# Designing an antibody Fv against an HTH iclR-type domain-containing protein

The target is an HTH iclR-type domain-containing protein from Myxococcota.

Target sequence: MTTHKRTTSEEAIALLGSVHELSRANLPIDLGVLAGRLGWGVGRVIRVLSHLEKKGLADRGRCRLSLAGLAVATMLEASRATAAA

Starting Fv, numbered sequentially along each chain: VH: DVQLQESGPSLVKPSQTLSLTCSVTGDSISNQLWSWIRKFPGNRLEYMGYVIFEVLTGYNPSLKSRISITRDTSKNQYYLDLNSVTTEDTATYYCANLANGYWGQGTLVTVSA VL: DIVLTQSPATLSVTPGNSVSLSCRASQSVKGYLHWYQQKSHESPRLLIKAASTRVSGIPSRFSGSGSGTDFTLSINSVETEDFGMYFCQQREDYLGTFGGGTKLEIK

In silico complex, binder last:
Amino acid sequence: MTTHKRTTSEEAIALLGSVHELSRANLPIDLGVLAGRLGWGVGRVIRVLSHLEKKGLADRGRCRLSLAGLAVATMLEASRATAAA
Amino acid sequence: DVQLQESGPSLVKPSQTLSLTCSVTGDSISNQLWSWIRKFPGNRLEYMGYVIFEVLTGYNPSLKSRISITRDTSKNQYYLDLNSVTTEDTATYYCANLANGYWGQGTLVTVSA
Amino acid sequence: DIVLTQSPATLSVTPGNSVSLSCRASQSVKGYLHWYQQKSHESPRLLIKAASTRVSGIPSRFSGSGSGTDFTLSINSVETEDFGMYFCQQREDYLGTFGGGTKLEIK
Repeated sequence: MTTHKRTTSEEAIALLGSVHELSRANLPIDLGVLAGRLGWGVGRVIRVLSHLEKKGLADRGRCRLSLAGLAVATMLEASRATAAA
Repeated sequence: DVQLQESGPSLVKPSQTLSLTCSVTGDSISNQLWSWIRKFPGNRLEYMGYVIFEVLTGYNPSLKSRISITRDTSKNQYYLDLNSVTTEDTATYYCANLANGYWGQGTLVTVSA
Repeated sequence: DIVLTQSPATLSVTPGNSVSLSCRASQSVKGYLHWYQQKSHESPRLLIKAASTRVSGIPSRFSGSGSGTDFTLSINSVETEDFGMYFCQQREDYLGTFGGGTKLEIK
């Protein structure tokens, strides 16, 4: 079966936010940690991380955000927390 | 002194696309998250979605097949397109920057034959 | 889906009395809970951000408390300009959900 699983914006945002939270806390980041935090299988983490990488927001091999990904994550947190001021 | 102002039609026919513009003055839209929210008759608020740069949007799942949020930095504007409207889409539409708590004044859009 | 349940739906109060408005979330939203006031024909006005932080310019009679799933907006000595709709909003999941609102009206 060659059906490609699509990545929703909700999944992309959740993974981006989780990588950002771990990075800000200076905590270990790997596929297993992300899977545990999100309640996902590792395959789902890989698919969503690959999607972020295609958008230029992550480095899949290092499980970290790009500079653009960091900027996006910062804006999402500011909106989430109403903390721009 | 950031100001947000919605503009667009006040009356749209069923099955058409509702298109609104948010014009922002006093700040650049380039590096912030910009949202659309609507209020139905009966005072229910619904978060519709947002756009960051040209790379990331987030849409309410109930709308994601019909909604598009885009922006034009040269005009300092961002836009809402809602396809295939029905009378249930009658609402006051707000543009907003939720991180700062800035809202436009809202524009009533009535969907009616 | 995170559902916010506000109670009561309508709260009748005589000016000068104090009230508390409840917002309960179907799952933890941590501290990502915000309170808005909306009067007729106006845009929502942010009152309290992050559960308990009063926004600059908001009168001190407004206060917020709670975390996780159970949140309260308190209005000490309600004034006539306070009547209108009050909404909670969570943004823990980045998109957000609004509660159904509490209408504060004169008794």

All structures and outcomes here are computed predictions, untested by experiment.

## The VH loops and VL CDR-L3

Step 1. Should the binder carry VH F53P, VH A99I and VL E92Y, its predicted affinity falls sharply. Originally, VH F53 rests on target V72 and M75, VH A99 on target A78 and S79, and VL E92 forms a salt bridge with target R80. The variant has no reliable pose, so the damage cannot be located.

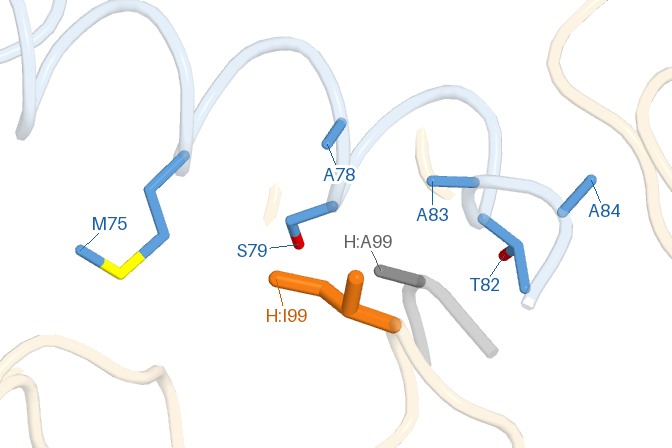
VH A99I near target M75, A78, S79 and A84, with the old side chain gray, the new one orange and the target's residues blue. Dashes in these pictures mark polar contacts in a single prediction; the discussion ignores those that don't recur across predictions.

Step 2. Swap in just VH A99I and VL E92Y and the binder ends up weaker than the start, by prediction. The larger VH I99 reaches target M75, and its backbone hydrogen bond moves from target A84 to A83. VL Y92 lies against target R80 but cannot keep the salt bridge, while VH L33 loses target L76 and S79. Either substitution could be responsible.

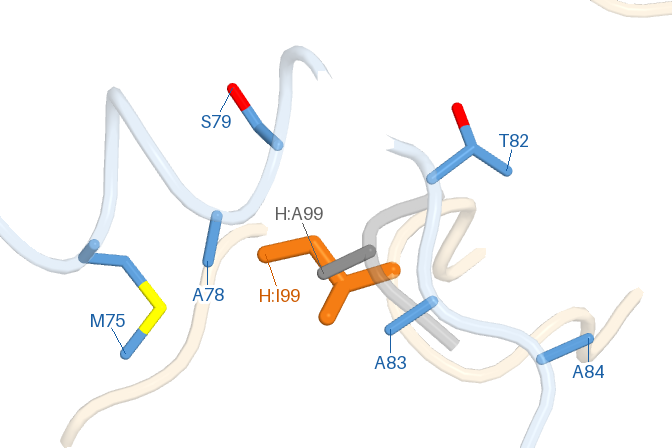
VH A99I beside target M75, A78, S79 and A83.

Step 3. When VH Y59K and VL R91H are applied, modelled binding weakens. VH position 59 remains peripheral, and VL H91 keeps the arginine's hydrogen bond to the target S79 backbone. The cost may lie nearby, where VL Y32 and K49 lose hydrogen bonds to target R80 and T82, respectively.

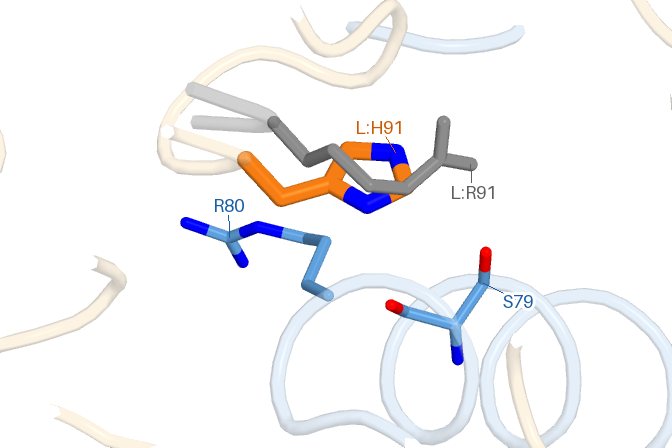
VL R91H with target S79 and R80.

Step 4. The model suggests that VH G58Y, VH A99G and VL H34V leave affinity far lower than before. No dependable pose emerges. Valine cannot reproduce the hydrogen bonds from VL H34 to target R80 and T82, but added bulk at VH 58 or a looser loop at VH 99 could also matter.

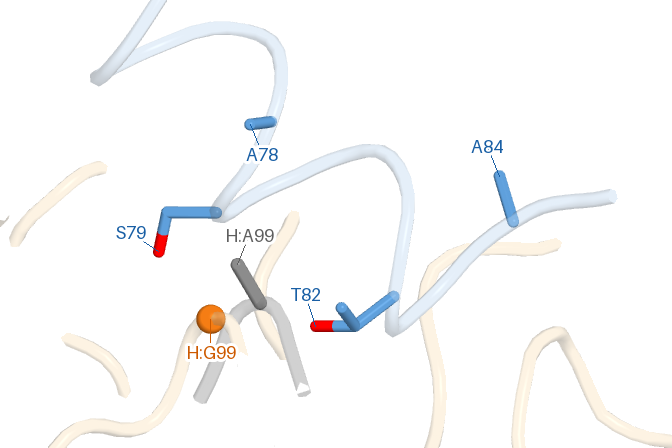
VH A99G near target A78, S79 and A84.

Step 5. With VH L98A and VL Y94G, affinity is expected to drop steeply. VH L98 only grazes the target, whereas VL Y94 spans target I13, G17, L76 and R80. Removing that ring is the likelier cause, though the pair is tested together and yields no trustworthy pose.

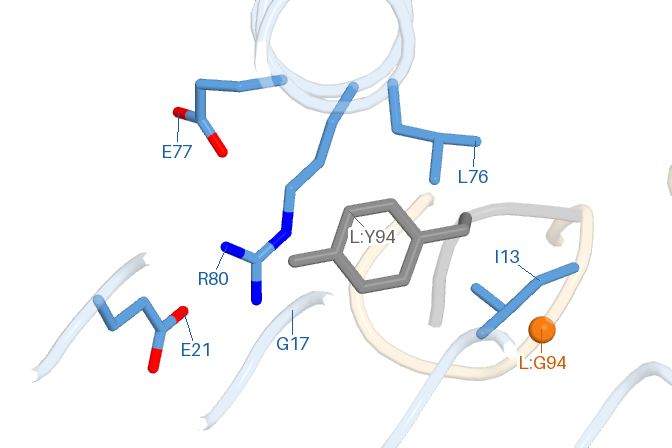
VL Y94G, overlaid on the earlier pose, with target I13, G17, L76 and R80.

## CDR-H2, CDR-H3 and the VL surface

Step 6. Swap in VH F53P alone and the predicted result is a weaker binder. The phenylalanine covers target V72 and M75, but the compact proline makes no lasting contact, and VH I52 also loses target V72. In this version of the loop, the hydrophobic patch seems to need the longer side chain.

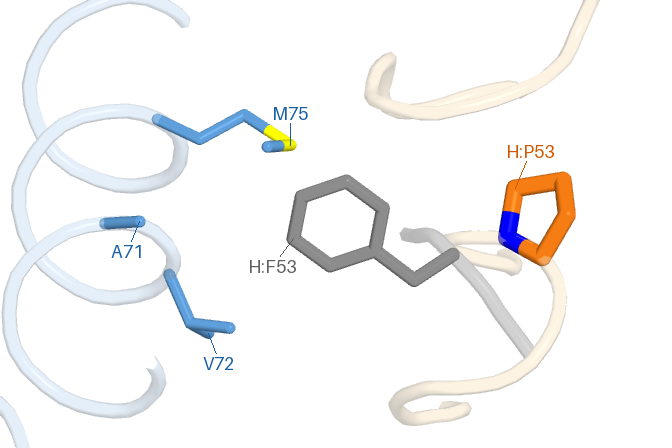
VH F53P facing target A71, V72 and M75.

Step 7. When VH T57I and VL H34Y are applied, computed binding weakens greatly. VH T57 only brushes target S9 and I13, while VL H34 sits against target R80, A81 and T82. Tyrosine might crowd that polar site, but without a settled pose this is conjecture. The starting design still leads.

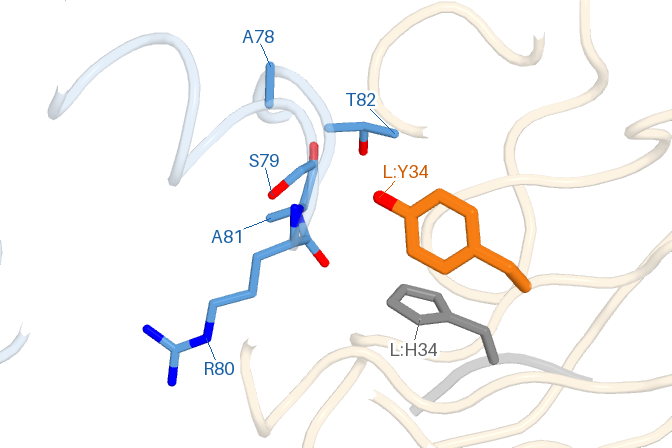
VL H34Y beside target R80, A81 and T82.

Step 8. The model suggests that VH E54A, VH A99I and VH G101N leave affinity higher than before. VH I99 again adds target M75 and bonds to the A83 backbone. VH 54 has no stable contact either way, and VH N101 only skims the target.

The target's C-terminal tail gains backbone hydrogen bonds, at T82 from VH L98, A84 from VL K49 and A85 from VL S56. A better-held tail may explain the gain, though no single substitution can be credited. All three carry forward in the best design so far.

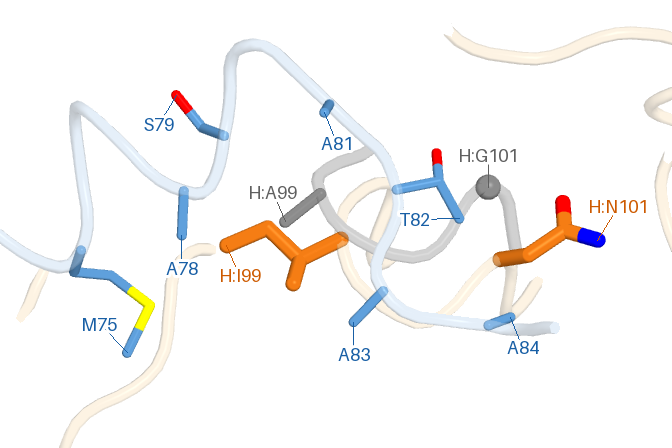
VH A99I and G101N with target M75, A78, S79 and T82 to A84.

Step 9. Should the binder carry VH Y50W, its predicted affinity holds about steady. Tryptophan keeps target L76 and adds I13, but VH L56 loses that same isoleucine. The larger ring appears to redistribute hydrophobic contact, and the tyrosine stays.

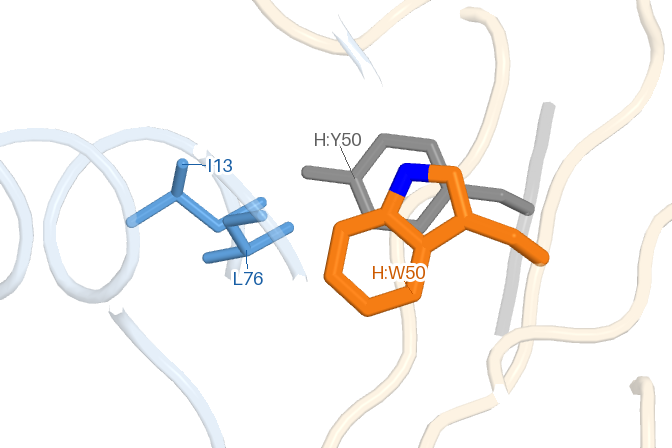
VH Y50W against target I13 and L76.

Step 10. Swap in VH I52R and VL Y94S and the binder is predicted to end up much weaker. VH I52 lies on target V72, M75 and L76, a poor setting for a charge, and serine is too small to replace VL Y94 across target I13, L76 and R80. Both explanations are plausible, and the model offers no firm pose to separate them.

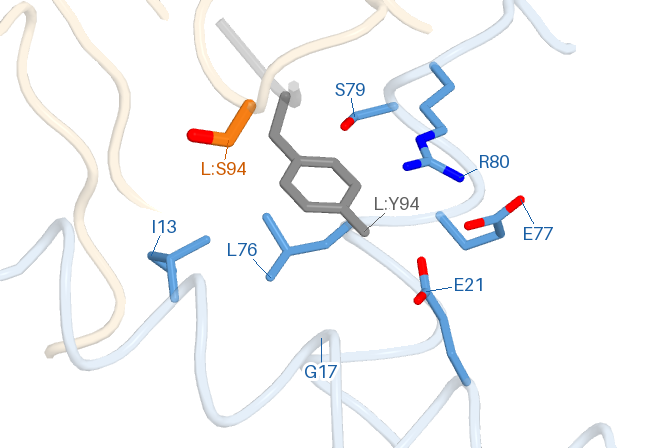
VL Y94S, overlaid on the earlier pose, with target I13, L76 and R80.

## Around target R80 and the tail

Step 11. When VL Y32L is applied, the computed grip on the target weakens. Leucine still touches target R80 and adds A81, but has no hydroxyl to hydrogen-bond with target E77. VL L46 also loses target T82. This single change suggests that hydrophobic bulk alone does not replace tyrosine here.

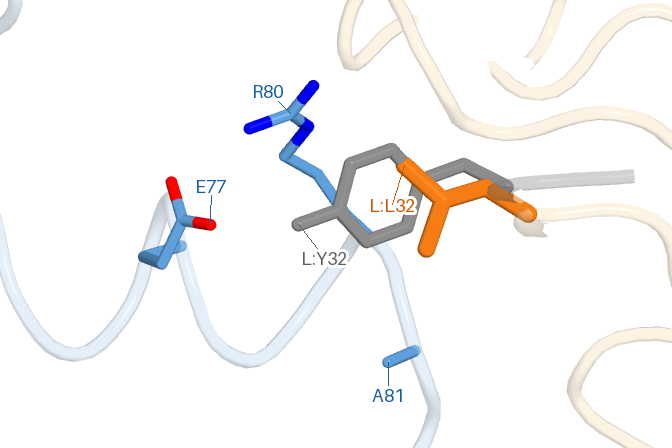
VL Y32L with target E77, R80 and A81.

Step 12. The model suggests that VH N101T, VL S56F and VL R91Q leave affinity well below that of the best design so far. VL Q91 retains most of the arginine's contacts, but VL F56 lets go of target A85 and VH T101 loses touch with the tail. The backbone bonds from VH L98 and I99 to target T82 and A83 also vanish, pointing to a loosened tail.

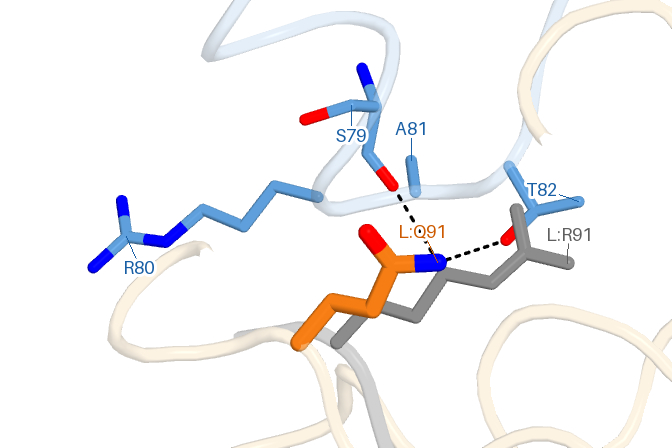
VL R91Q beside target S79, R80, A81 and T82.

## CDR-H2 and the VL contacts with target R80

Step 13. Should the best design so far carry VH F53P, its predicted affinity rises. Where phenylalanine touched target A71 and V72, proline sits on target M75. The VH A54 backbone gains a hydrogen bond to target K55, and VH K64 forms a salt bridge with target E10.

The same substitution hurt in step 6, before the three changes of step 8. Perhaps proline's backbone constraint suits the loop once its neighbour is alanine. It is kept, and it shows that a rejected substitution can merit another try in a new background.

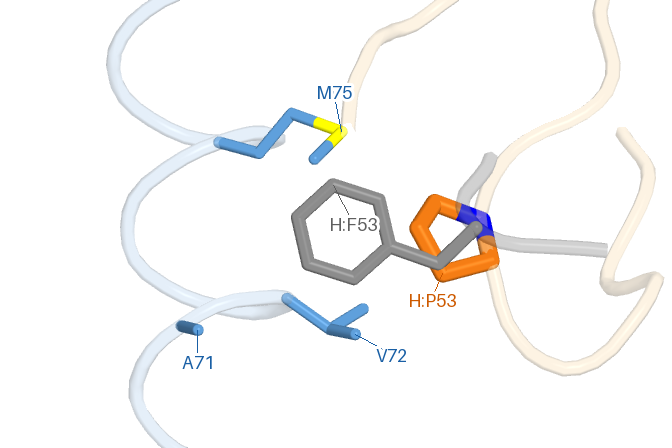
VH F53P near target A71, V72 and M75.

Step 14. Swap in VL Y32K and VL V55P and the modelled binder ends up weaker. Lysine gives up the hydrogen bond to target E77 and puts a positive charge beside target R80, where repulsion is likely. VL P55 loses a faint contact with target A85, and the tail's backbone bonds to VH L98 and I99 disappear.

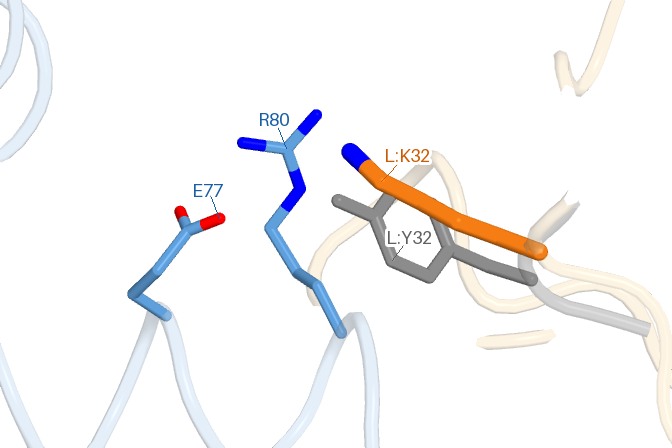
VL Y32K with target E77 and R80.

Step 15. When VH I52L, VH P53K and VH L98V are applied, binding is expected to weaken markedly. VH L52 still covers target M75 and L76, and VH V98 keeps the backbone bond to target T82. VH K53, however, trades target M75 for V72, and the VH A54 bond to target K55 is lost. A charged, flexible replacement for proline may be at fault, although the surviving contacts hardly explain so large a drop.

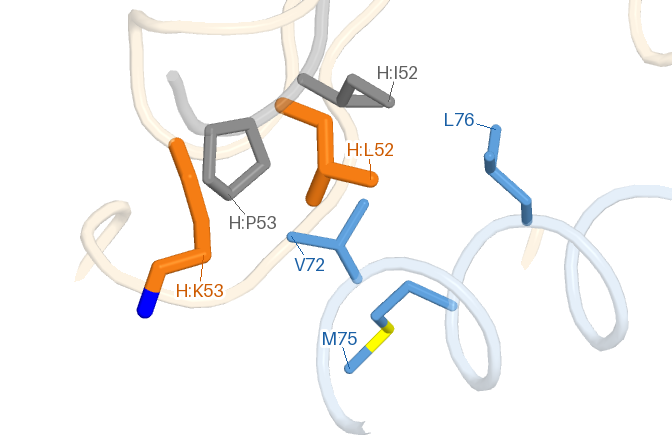
VH I52L and P53K against target V72, M75 and L76.

Step 16. The model suggests that VH P53R, VH L56F and VL R91G leave affinity much lower than before. No convincing pose remains. Arginine brings charge toward target M75, phenylalanine enlarges a residue fitted against target S9, I13 and K55, and glycine removes the side chain engaging target S79, R80 and T82. Any of these could contribute.

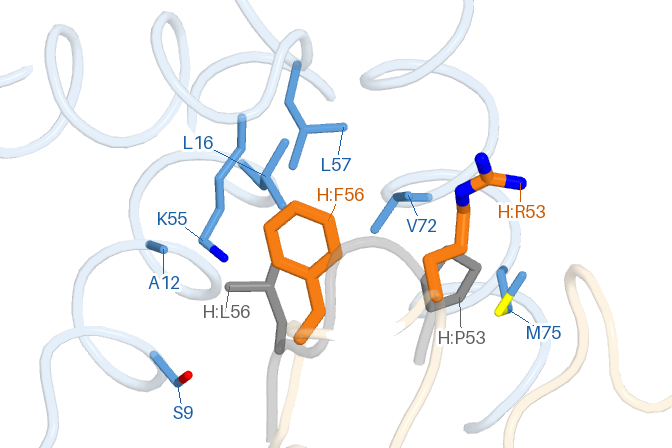
VH L56F and P53R, overlaid on the earlier pose, with target S9, K55, V72 and M75.

Step 17. With VH V55D and VL E92Y, predicted affinity rises. VH 55 only grazes target S9 before and after. VL Y92 keeps the backbone hydrogen bond to target R80 and replaces the salt bridge with packing, as aromatic rings often do with arginine. VL K30 no longer sits close to that like charge, but the VH K64 salt bridge to target E10 is lost. Since VL E92Y also featured in the weaker designs of steps 1 and 2, credit is uncertain. Both substitutions are kept.

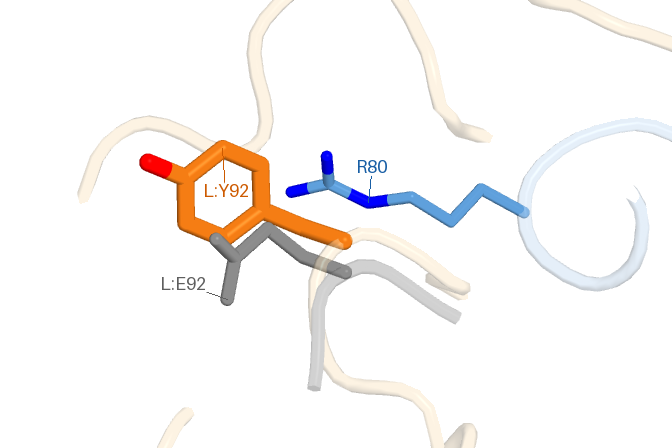
VL E92Y beside target R80.

## The assembled interface

The best design overall carries VH F53P, E54A, V55D, A99I and G101N with VL E92Y. It has a confidently modelled interface and is predicted to bind far better than the start.

Final sequence: VH: DVQLQESGPSLVKPSQTLSLTCSVTGDSISNQLWSWIRKFPGNRLEYMGYVIPADLTGYNPSLKSRISITRDTSKNQYYLDLNSVTTEDTATYYCANLINNYWGQGTLVTVSA VL: DIVLTQSPATLSVTPGNSVSLSCRASQSVKGYLHWYQQKSHESPRLLIKAASTRVSGIPSRFSGSGSGTDFTLSINSVETEDFGMYFCQQRYDYLGTFGGGTKLEIK

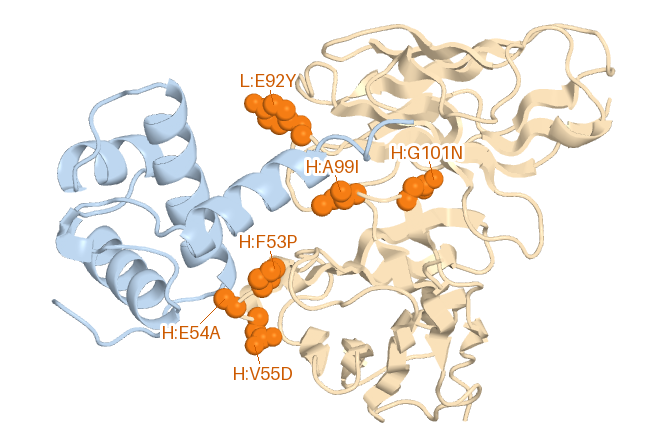
The final complex, with the target pale blue, the binder pale orange and side chains that differ from the start as orange spheres.

## What this target wants from a binder

The predictions favor hydrophobic cover for target I13, V72, M75 and L76. It comes from VH L33, I52 and L56, an aromatic at VH 50, where tyrosine and tryptophan fare alike, and VL Y94. Proline suits VH 53 only after the changes at VH 54, 99 and 101.

They also favor surrounding target R80 with tyrosines at VL 32, 92 and 94, while the polar side chains of VL H34, K49 and R91 hydrogen-bond along target S79 to A83. VH L98 and I99 hold the tail through backbone bonds, with the isoleucine also resting on target A78 and S79.

The predictions argue against replacing VL Y32, shrinking VL Y94, altering VL H34 or R91, placing positive charge at VH 52 or 53, and loosening the tail. Apart from VL Y32L, these warnings come from combined substitutions, so their individual costs remain uncertain.